# Mutating a nanobody against UPF0102 protein DNU06_03615

A phenylalanine on a strand of the target, UPF0102 protein DNU06_03615, gave this site an aromatic landmark beside a helical stretch of charged and nonpolar residues. The binder was a 118-residue nanobody. All structures and binding outcomes here were computed predictions, with no experiments behind them.

Target sequence: MANHNEIGKKGEEIAKKYLLDKGYKVLACNYRFKHLEIDIICEKDCHLIIVEVKTRQSSYLAGPEDTVSKTKQKGIIKCANAYIIEHEIDMETRFDIIAIILNTNEKSIVHIEDAFYPLR

Starting nanobody: ELQLVESGGGLVQAGGSLTVSCAASGRPLSDFVVGWSRQAPGKERELVAVIYLDGLILYADTVKGRFTISRDNAKNTLYLQMNSLKPEDTAMYYCAALSGLLDLKLYWGQGTQVTVSG

Co-folded model of the target and the binder:
């Protein structure tokens, strides 16, 4: 029986393949700077795309826990800032969520483009 | 238009100290996420230190308590104090400023060379 770490890793693999199949160029997976982390960083159509992957085994209706909290969004944005500075990125940046439902007989992918924005 | 000019690089012996500076003009540095990166010949660029808009400061593990980033808003200048220098710290050091707004526009200086002998 897979534990939560195994399910999350499988979800990230599914998200990466989905993005590649849709024509995205994957630049990094599990990018970290100190305590900050981004699941997938990719590029398409002159945009740097920062992807948060959420994987669950239940298809119940999405609630507040299916969104990315404001605290998590701030961390992702700070990590993206570090990546942009480190790699001299000269593209507009977009923040996406890929939500995956994965259980015994079901694999469902929902790609939410422009899911949140850096705000002051 | 924000412009960034680094200075203060040079040759220093292993174990020594050096401070590099980044003078900014056109816009106040306090409006940006600011940081230092470095690049040694034939190697990838590495983020060294960053000051975020909320004041959080983070350092790369490679500089473990040896480097201190600071910003003087009155002088519109970013600093990197480097202590206990090692030959592997030899690199071109770049000042960077990133808009914290939706456009996320990155500004770079031309760099200043730090060479650690020994």
């Amino acid at each position: 029986m897979a534990n939560h770490n195994e399910i999350g890793k499988k979800g990230e693999e599914i998200a990466k393949k989905y993005l590649l199949d849709k024509g995205y160029k994957v630049l990094a997976c599990n990018y970290r700077f100190k305590h900050l982390e981004i699941d997938i960083i990719c590029e398409k159509d002159c945009h740097l795309i920062i992807v948060e992957v959420k994987t669950r085994q239940s298809s119940y209706l999405a609630g507040p826990e299916d969104t990315v909290s404001k605290t998590k969004q701030k961390g992702i944005i700070k990590c993206a800032n570090a990546y942009i500075i480190e790699h001299e990125i000269d593209m507009e940046t977009r923040f996406d969520i890929i939500a995956i439902i994965l259980n015994t007989n079901e694999k469902s992918i929902v790609h939410i483009e422009d899911a949140f924005y850096p705000l002051r | 238009e924000l412009q960034l000019v680094e200075s203060g690089g040079g040759l220093v012996q292993a174990g020594g100290s050096l401070t590099v500076s980044c003078a900014a003009s056109g816009r106040p540095l306090s409006d940006f996420v600011v940081g230092w990166s470095r690049q040694a010949p034939g190697k990838e660029r590495e983020l060294v230190a960053v000051i975020y808009l909320d004041g959080l400061i983070l350092y790369a593990d490679t500089v473990k308590g040896r480097f201190t980033i600071s910003r003087d808003n009155a002088k519109n200048t970013l600093y990197l104090q480097m202590n206990s220098l090692k030959p592997e710290d030899t690199a071109m050091y770049y000042c960077a400023a990133l808009s914290g707004l939706l456009d996320l526009k990155l500004y770079w200086g031309q760099g200043t060379q730090v060479t650690v002998s020994g």

Numbering runs sequentially along each chain, without an antibody scheme. Each round began from the best design so far.

## Round 1: L58V

The binder's L58, in CDR2, rested against the target's F33, K34, H35 and L36. With L58V, the nanobody ended up with far worse predicted binding. No reliable pose emerged. Valine is shorter and branches closer to the backbone, so it may have failed to reach across this patch.

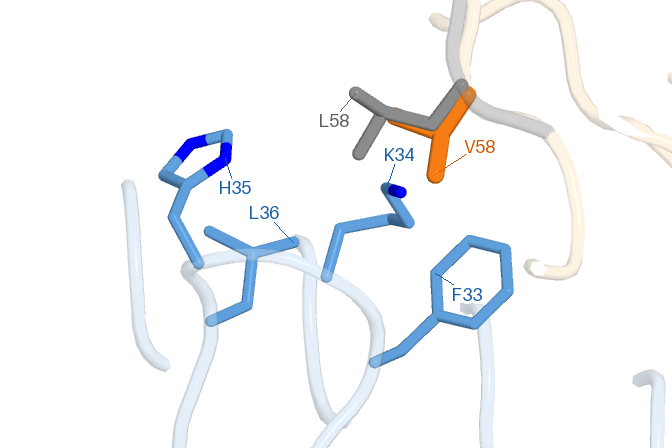
L58V laid onto the earlier pose, with the old side chain gray, the new one orange, and target F33, K34, H35 and L36 blue. Here and below, any dashes link polar atoms that lie close in one sampled model; the discussion ignores those that don't recur across predictions.

## Round 2: D54F+L58Y

In CDR2, D54 formed a salt bridge with target K78, while L58 covered target F33 through L36. The pair was flagged for a large predicted affinity loss. The complex could not be placed confidently. Losing the charge pair or crowding position 58 could each have contributed.

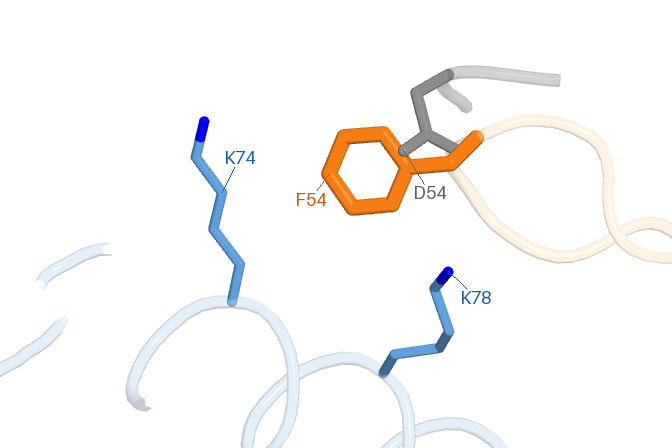
D54F with target K74 and K78.

## Round 3: D31Q

D31, in CDR1, had no consistent contact with the target. Once it became glutamine, binding was expected to drop sharply relative to the best design so far. No dependable pose resulted, and the contacts did not explain the loss.

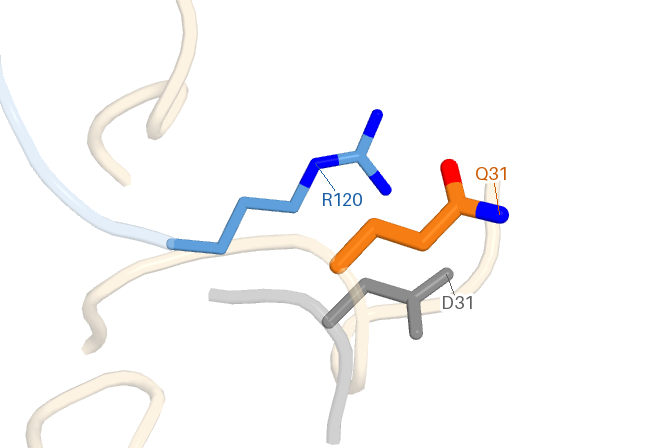
D31Q with target R120.

## Round 4: G100M

G100, in CDR3, only grazed target P118. When G100M was introduced, the modelled complex was much weaker. Its geometry was uncertain. Glycine permits backbone angles that other residues disfavor, so methionine may have distorted the loop or lacked room.

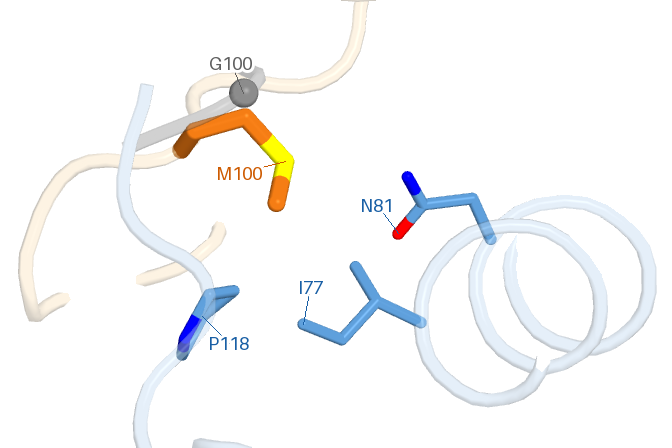
G100M with target I77, N81 and P118.

## Round 5: Y52R+L56I

In CDR2, Y52 lay against target K78 and N81 and hydrogen-bonded to the K78 backbone, while L56 also touched K78. Relative to the best design so far, predicted binding deteriorated.

The nanobody adopted a different pose. Its R52 formed salt bridges with target E92 and D114, hydrogen-bonded to H47 and touched Y117, while its I56 made no steady contact. The new charge pairs apparently did not make up for the original fit, though neither mutation was tested alone.

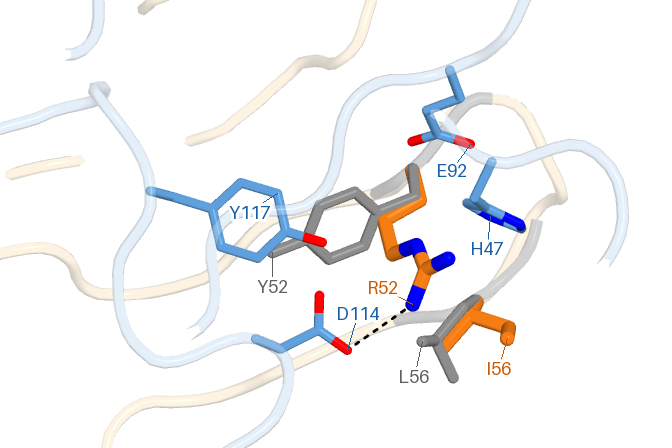
Y52R+L56I, with the old binder laid onto the new pose, beside target H47, E92, D114 and Y117.

## Round 6: D103S

D103, in CDR3, made no lasting target contact. Judged against the best design so far, D103S conferred improved predicted binding, and it was carried forward.

Serine made no steady contact either, and framework W108 lost its contact with target E88, so the contacts did not account for the gain. Removing a charge might have changed the loop's conformational preferences.

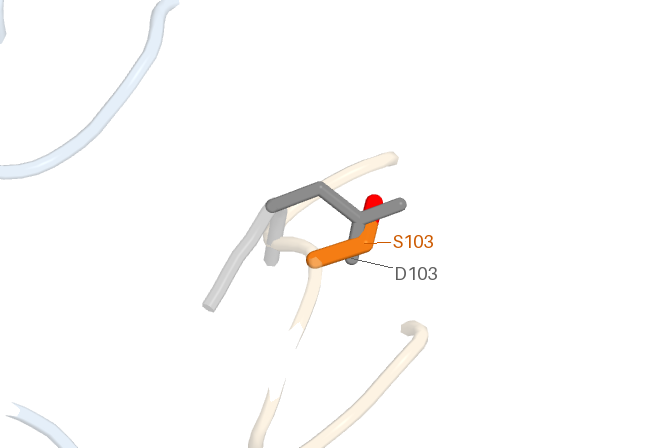
D103S, with no target residue near enough to draw.

## Round 7: L104S

In the D103S design, CDR3's L104 leaned on target T93. As for L104S, the binder was predicted to bind about as well as before, and leucine stayed. Serine only brushed target I84, M91 and T93, while binder L102 gained contact with target P118, perhaps offsetting the lost packing.

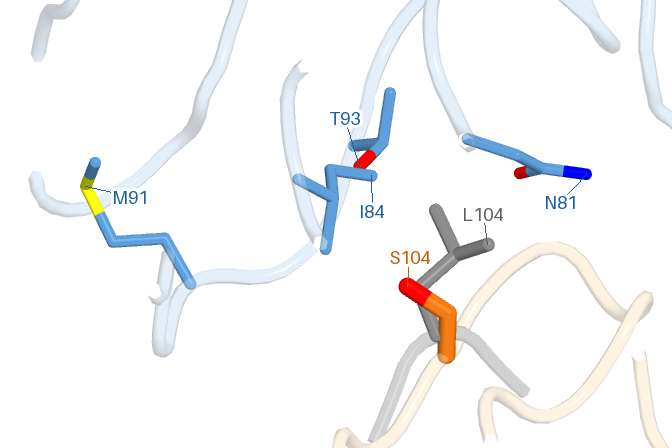
L104S with target N81, I84, M91 and T93.

## Round 8: V33F

The binder's V33, in CDR1, lightly touched target N81 and I85. V33F drew a flag for a large loss of computed affinity.

The new ring met target N81, and other contacts appeared, including a backbone hydrogen bond between binder Y59 and target K34. However, binder L47 lost its backbone hydrogen bond to target E86, and binder V50 left target F33. The extra bulk probably shifted the interface out of its better fit.

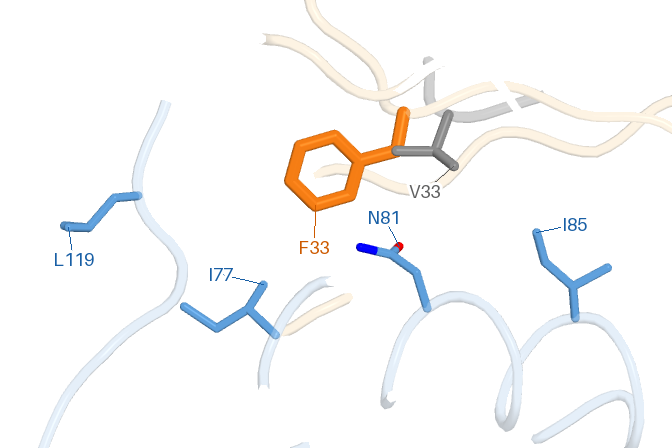
V33F with target I77, N81, I85 and L119.

## Round 9: L58W

Tryptophan replaced the CDR2 leucine that spanned target F33 through L36. With this variant, binding was expected to fall far below that of the best design so far. No trustworthy pose was found, plausibly because the indole was too large for the space.

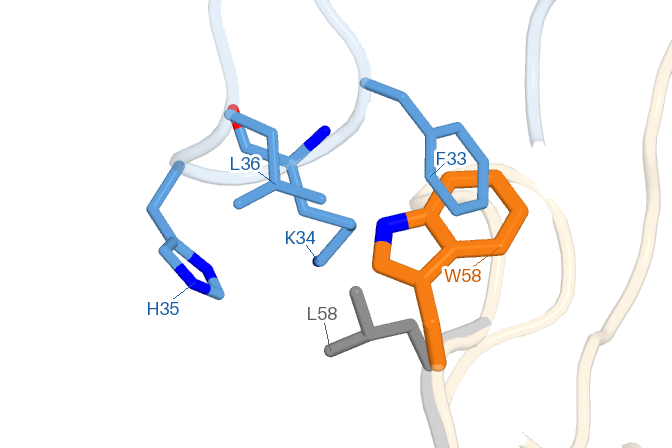
L58W laid onto the earlier pose, with target F33, K34, H35 and L36.

## Round 10: L58Y

The same leucine, on the same four target residues, became tyrosine, this time with binder D54 intact. When L58Y went in, the predicted complex was far weaker. Again there was no clear pose. A rigid ring seemed a poor substitute, and round 2's loss need not have depended on D54F.

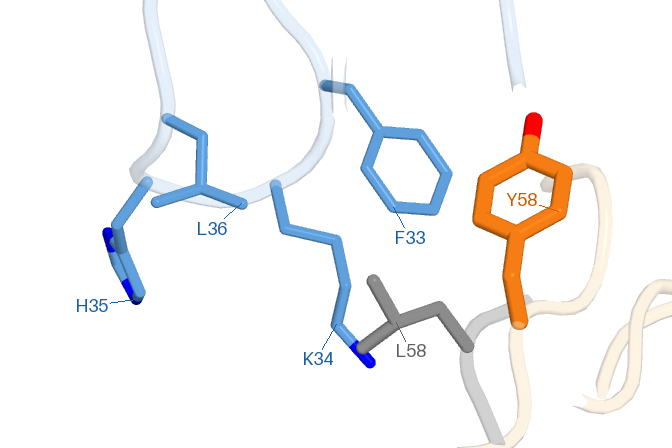
L58Y with target F33, K34, H35 and L36.

## Round 11: L58H

Histidine put a smaller ring where leucine had met target F33 through L36. Relative to the best design so far, computed binding deteriorated severely. The binder's placement was uncertain, suggesting that a flat, polar ring could not reproduce leucine's packing.

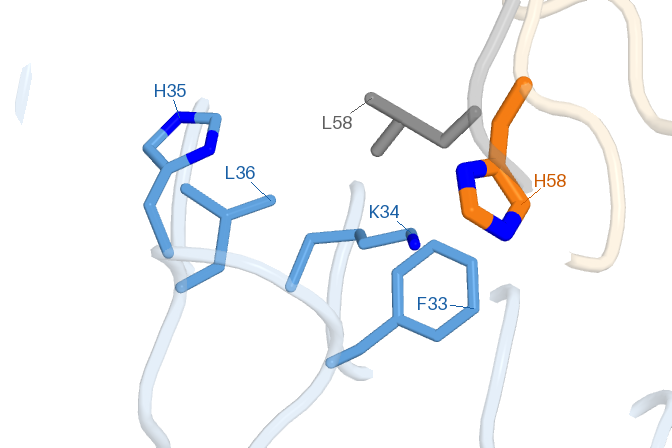
L58H with target F33, K34, H35 and L36.

## Round 12: L58K

Lysine brought a flexible, positively charged chain to leucine's place on that target patch. Judged against the best design so far, L58K conferred greatly diminished predicted binding. No convincing pose remained. Besides losing leucine's shape, it may have been repelled by target K34.

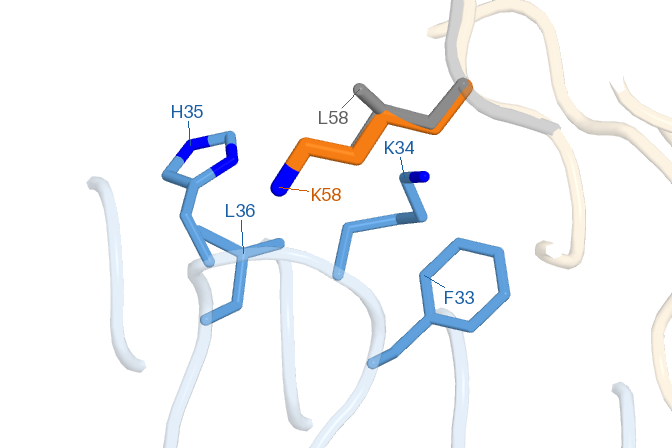
L58K laid onto the earlier pose, with target F33, K34, H35 and L36.

## Round 13: L58E

Glutamate placed a negative charge where L58 had contacted target F33 through L36. With L58E, the binder ended up binding far worse in the prediction.

E58 kept only the contact with target K34. Since both charges, three rings and a shorter hydrophobe all fared badly, this position probably depended on leucine's size, shape and nonpolar character together.

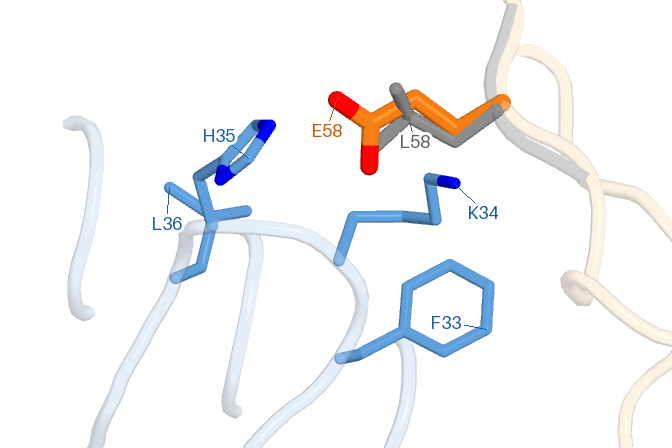
L58E with target F33, K34, H35 and L36.

## Round 14: L98Q

CDR3's L98 sat against the target's helical residues N81, I84 and I85. L98Q was flagged for a steep drop in predicted affinity. The complex had no reliable arrangement. Burying an amide against two isoleucines, whose side chains offer no hydrogen bonds, was likely costly.

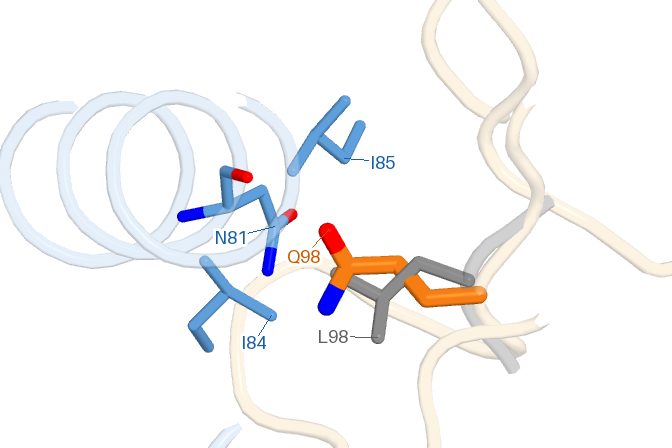
L98Q laid onto the earlier pose, with target N81, I84 and I85.

## Round 15: Y52M+L106R

CDR2's Y52 touched target K78 and N81 and bonded to the K78 backbone, while CDR3's L106 lay on target I85 and E88. Once both were changed, binding was expected to decrease greatly. No pose was well defined. Losing the ring, putting a charge beside target I85, or both could have been responsible.

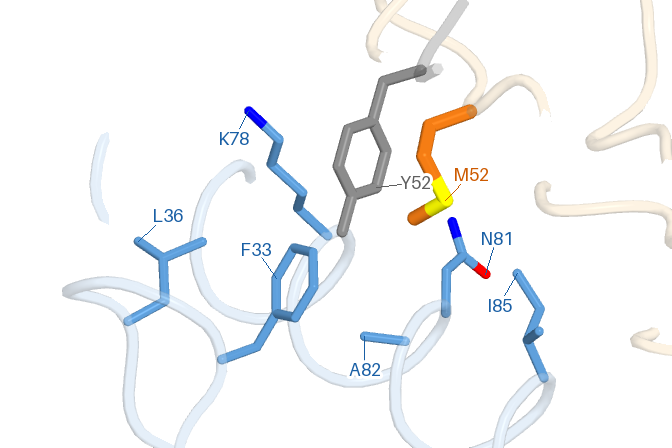
Y52M with target F33, L36, K78, N81, A82 and I85.

## Round 16: Y52E

Here only Y52 changed, giving up the ring that lay against target K78 and N81. When Y52E was introduced, the modelled complex was weaker.

E52 still touched target K78 and hydrogen-bonded to N81, but formed no salt bridge. Binder V50, L58 and L98 lost contacts with target F33, H35 and I85, respectively. The ring may have helped seat the surrounding interface.

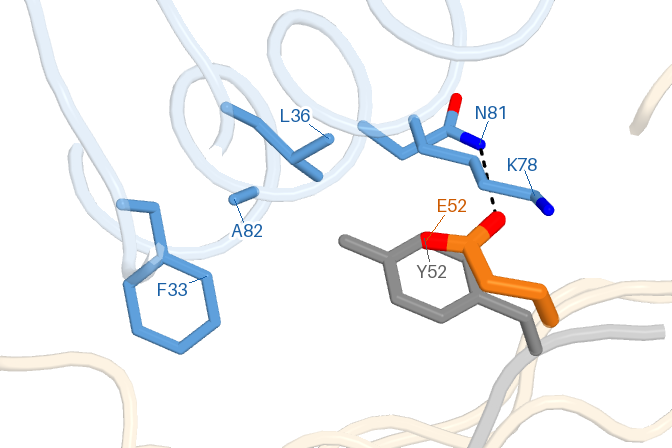
Y52E with target F33, L36, K78, N81 and A82.

## Round 17: Y52F+L101D

Y52 had its hydrogen bond to the target's K78 backbone and its packing on K78 and N81, while CDR3's L101 touched target R120. Relative to the best design so far, predicted binding improved, and both mutations joined D103S.

F52 lost the hydrogen bond but kept the packing and added target L36. D101 only skimmed target P118, while binder L104 gained target F95 and P118. A less polar ring, a resettled CDR3, or both may have helped, but their shares could not be separated.

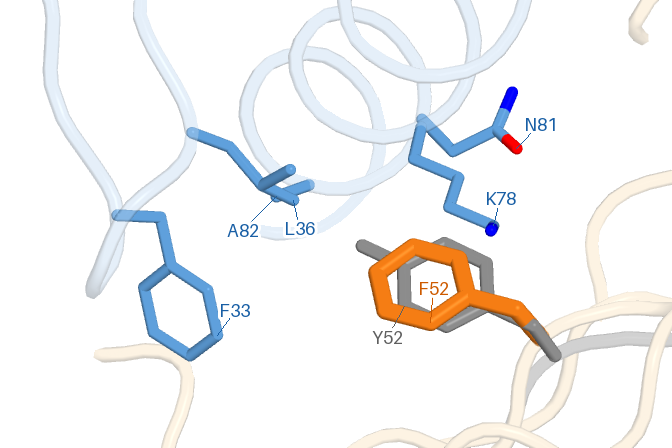
Y52F with target F33, L36, K78, N81 and A82.

## Round 18: L104K

CDR3's L104 now contacted target I84, T93, F95 and P118. Judged against the best design so far, L104K conferred little change in predicted binding and was not kept.

K104 retained target I84 and T93 and hydrogen-bonded to N81. Binder L102 gained a backbone-to-backbone hydrogen bond with target T93 and contact with F95, while binder F52 lost target N81. These gains and losses may have roughly cancelled.

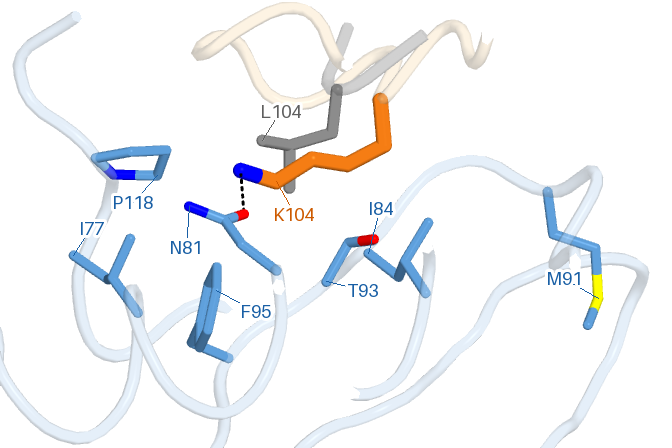
L104K with target I77, N81, I84, M91, T93, F95 and P118.

## Round 19: L104S

Serine again replaced L104, now in the design where that leucine touched target I84, T93, F95 and P118. The binder ended up with better predicted binding, and L104S was kept.

S104 hydrogen-bonded to target T93, and binder L102 paired its backbone with that same threonine. The backbone bond had also appeared with lysine, so it was unlikely to be the whole explanation. Serine had been neutral in round 7, suggesting that Y52F+L101D positioned the loop so that its short side chain could find a partner.

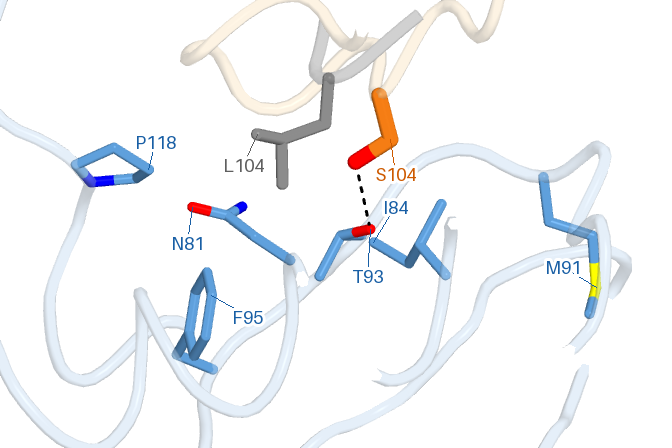
L104S with target N81, I84, M91, T93, F95 and P118.

## Y52F+L101D+D103S+L104S and the target's preferences

The best design overall carried Y52F+L101D+D103S+L104S. It had a confidently modelled interface and was predicted to bind far better than the starting nanobody.

Final sequence: ELQLVESGGGLVQAGGSLTVSCAASGRPLSDFVVGWSRQAPGKERELVAVIFLDGLILYADTVKGRFTISRDNAKNTLYLQMNSLKPEDTAMYYCAALSGDLSSKLYWGQGTQVTVSG

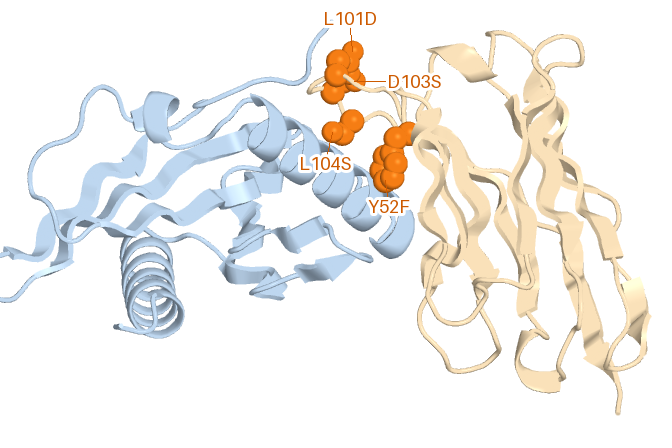
The final complex, with the target pale blue, the binder pale orange, and the side chains from Y52F+L101D+D103S+L104S as orange spheres.

The predictions favored a closely fitted nonpolar core: binder L58 across target F33 through L36, binder L98 against target N81, I84 and I85, and an aromatic ring at binder position 52 beside target K78. Binder L47, V50 and L106 extended that packing. Binder R45, D54 and D61 formed salt bridges with target E88, K78 and K34, respectively, though none of these six was tested alone.

In CDR3, the predictions favored serine over aspartate at 103. Position 104 was tolerant, with serine bonding to target T93 preferred once Y52F+L101D was present. They disfavored replacing binder L58, making position 98 polar, putting glutamate at 52, or adding bulk at binder V33 or G100. D31Q was also strongly disfavored, so a lack of steady target contact did not make a position safe to change.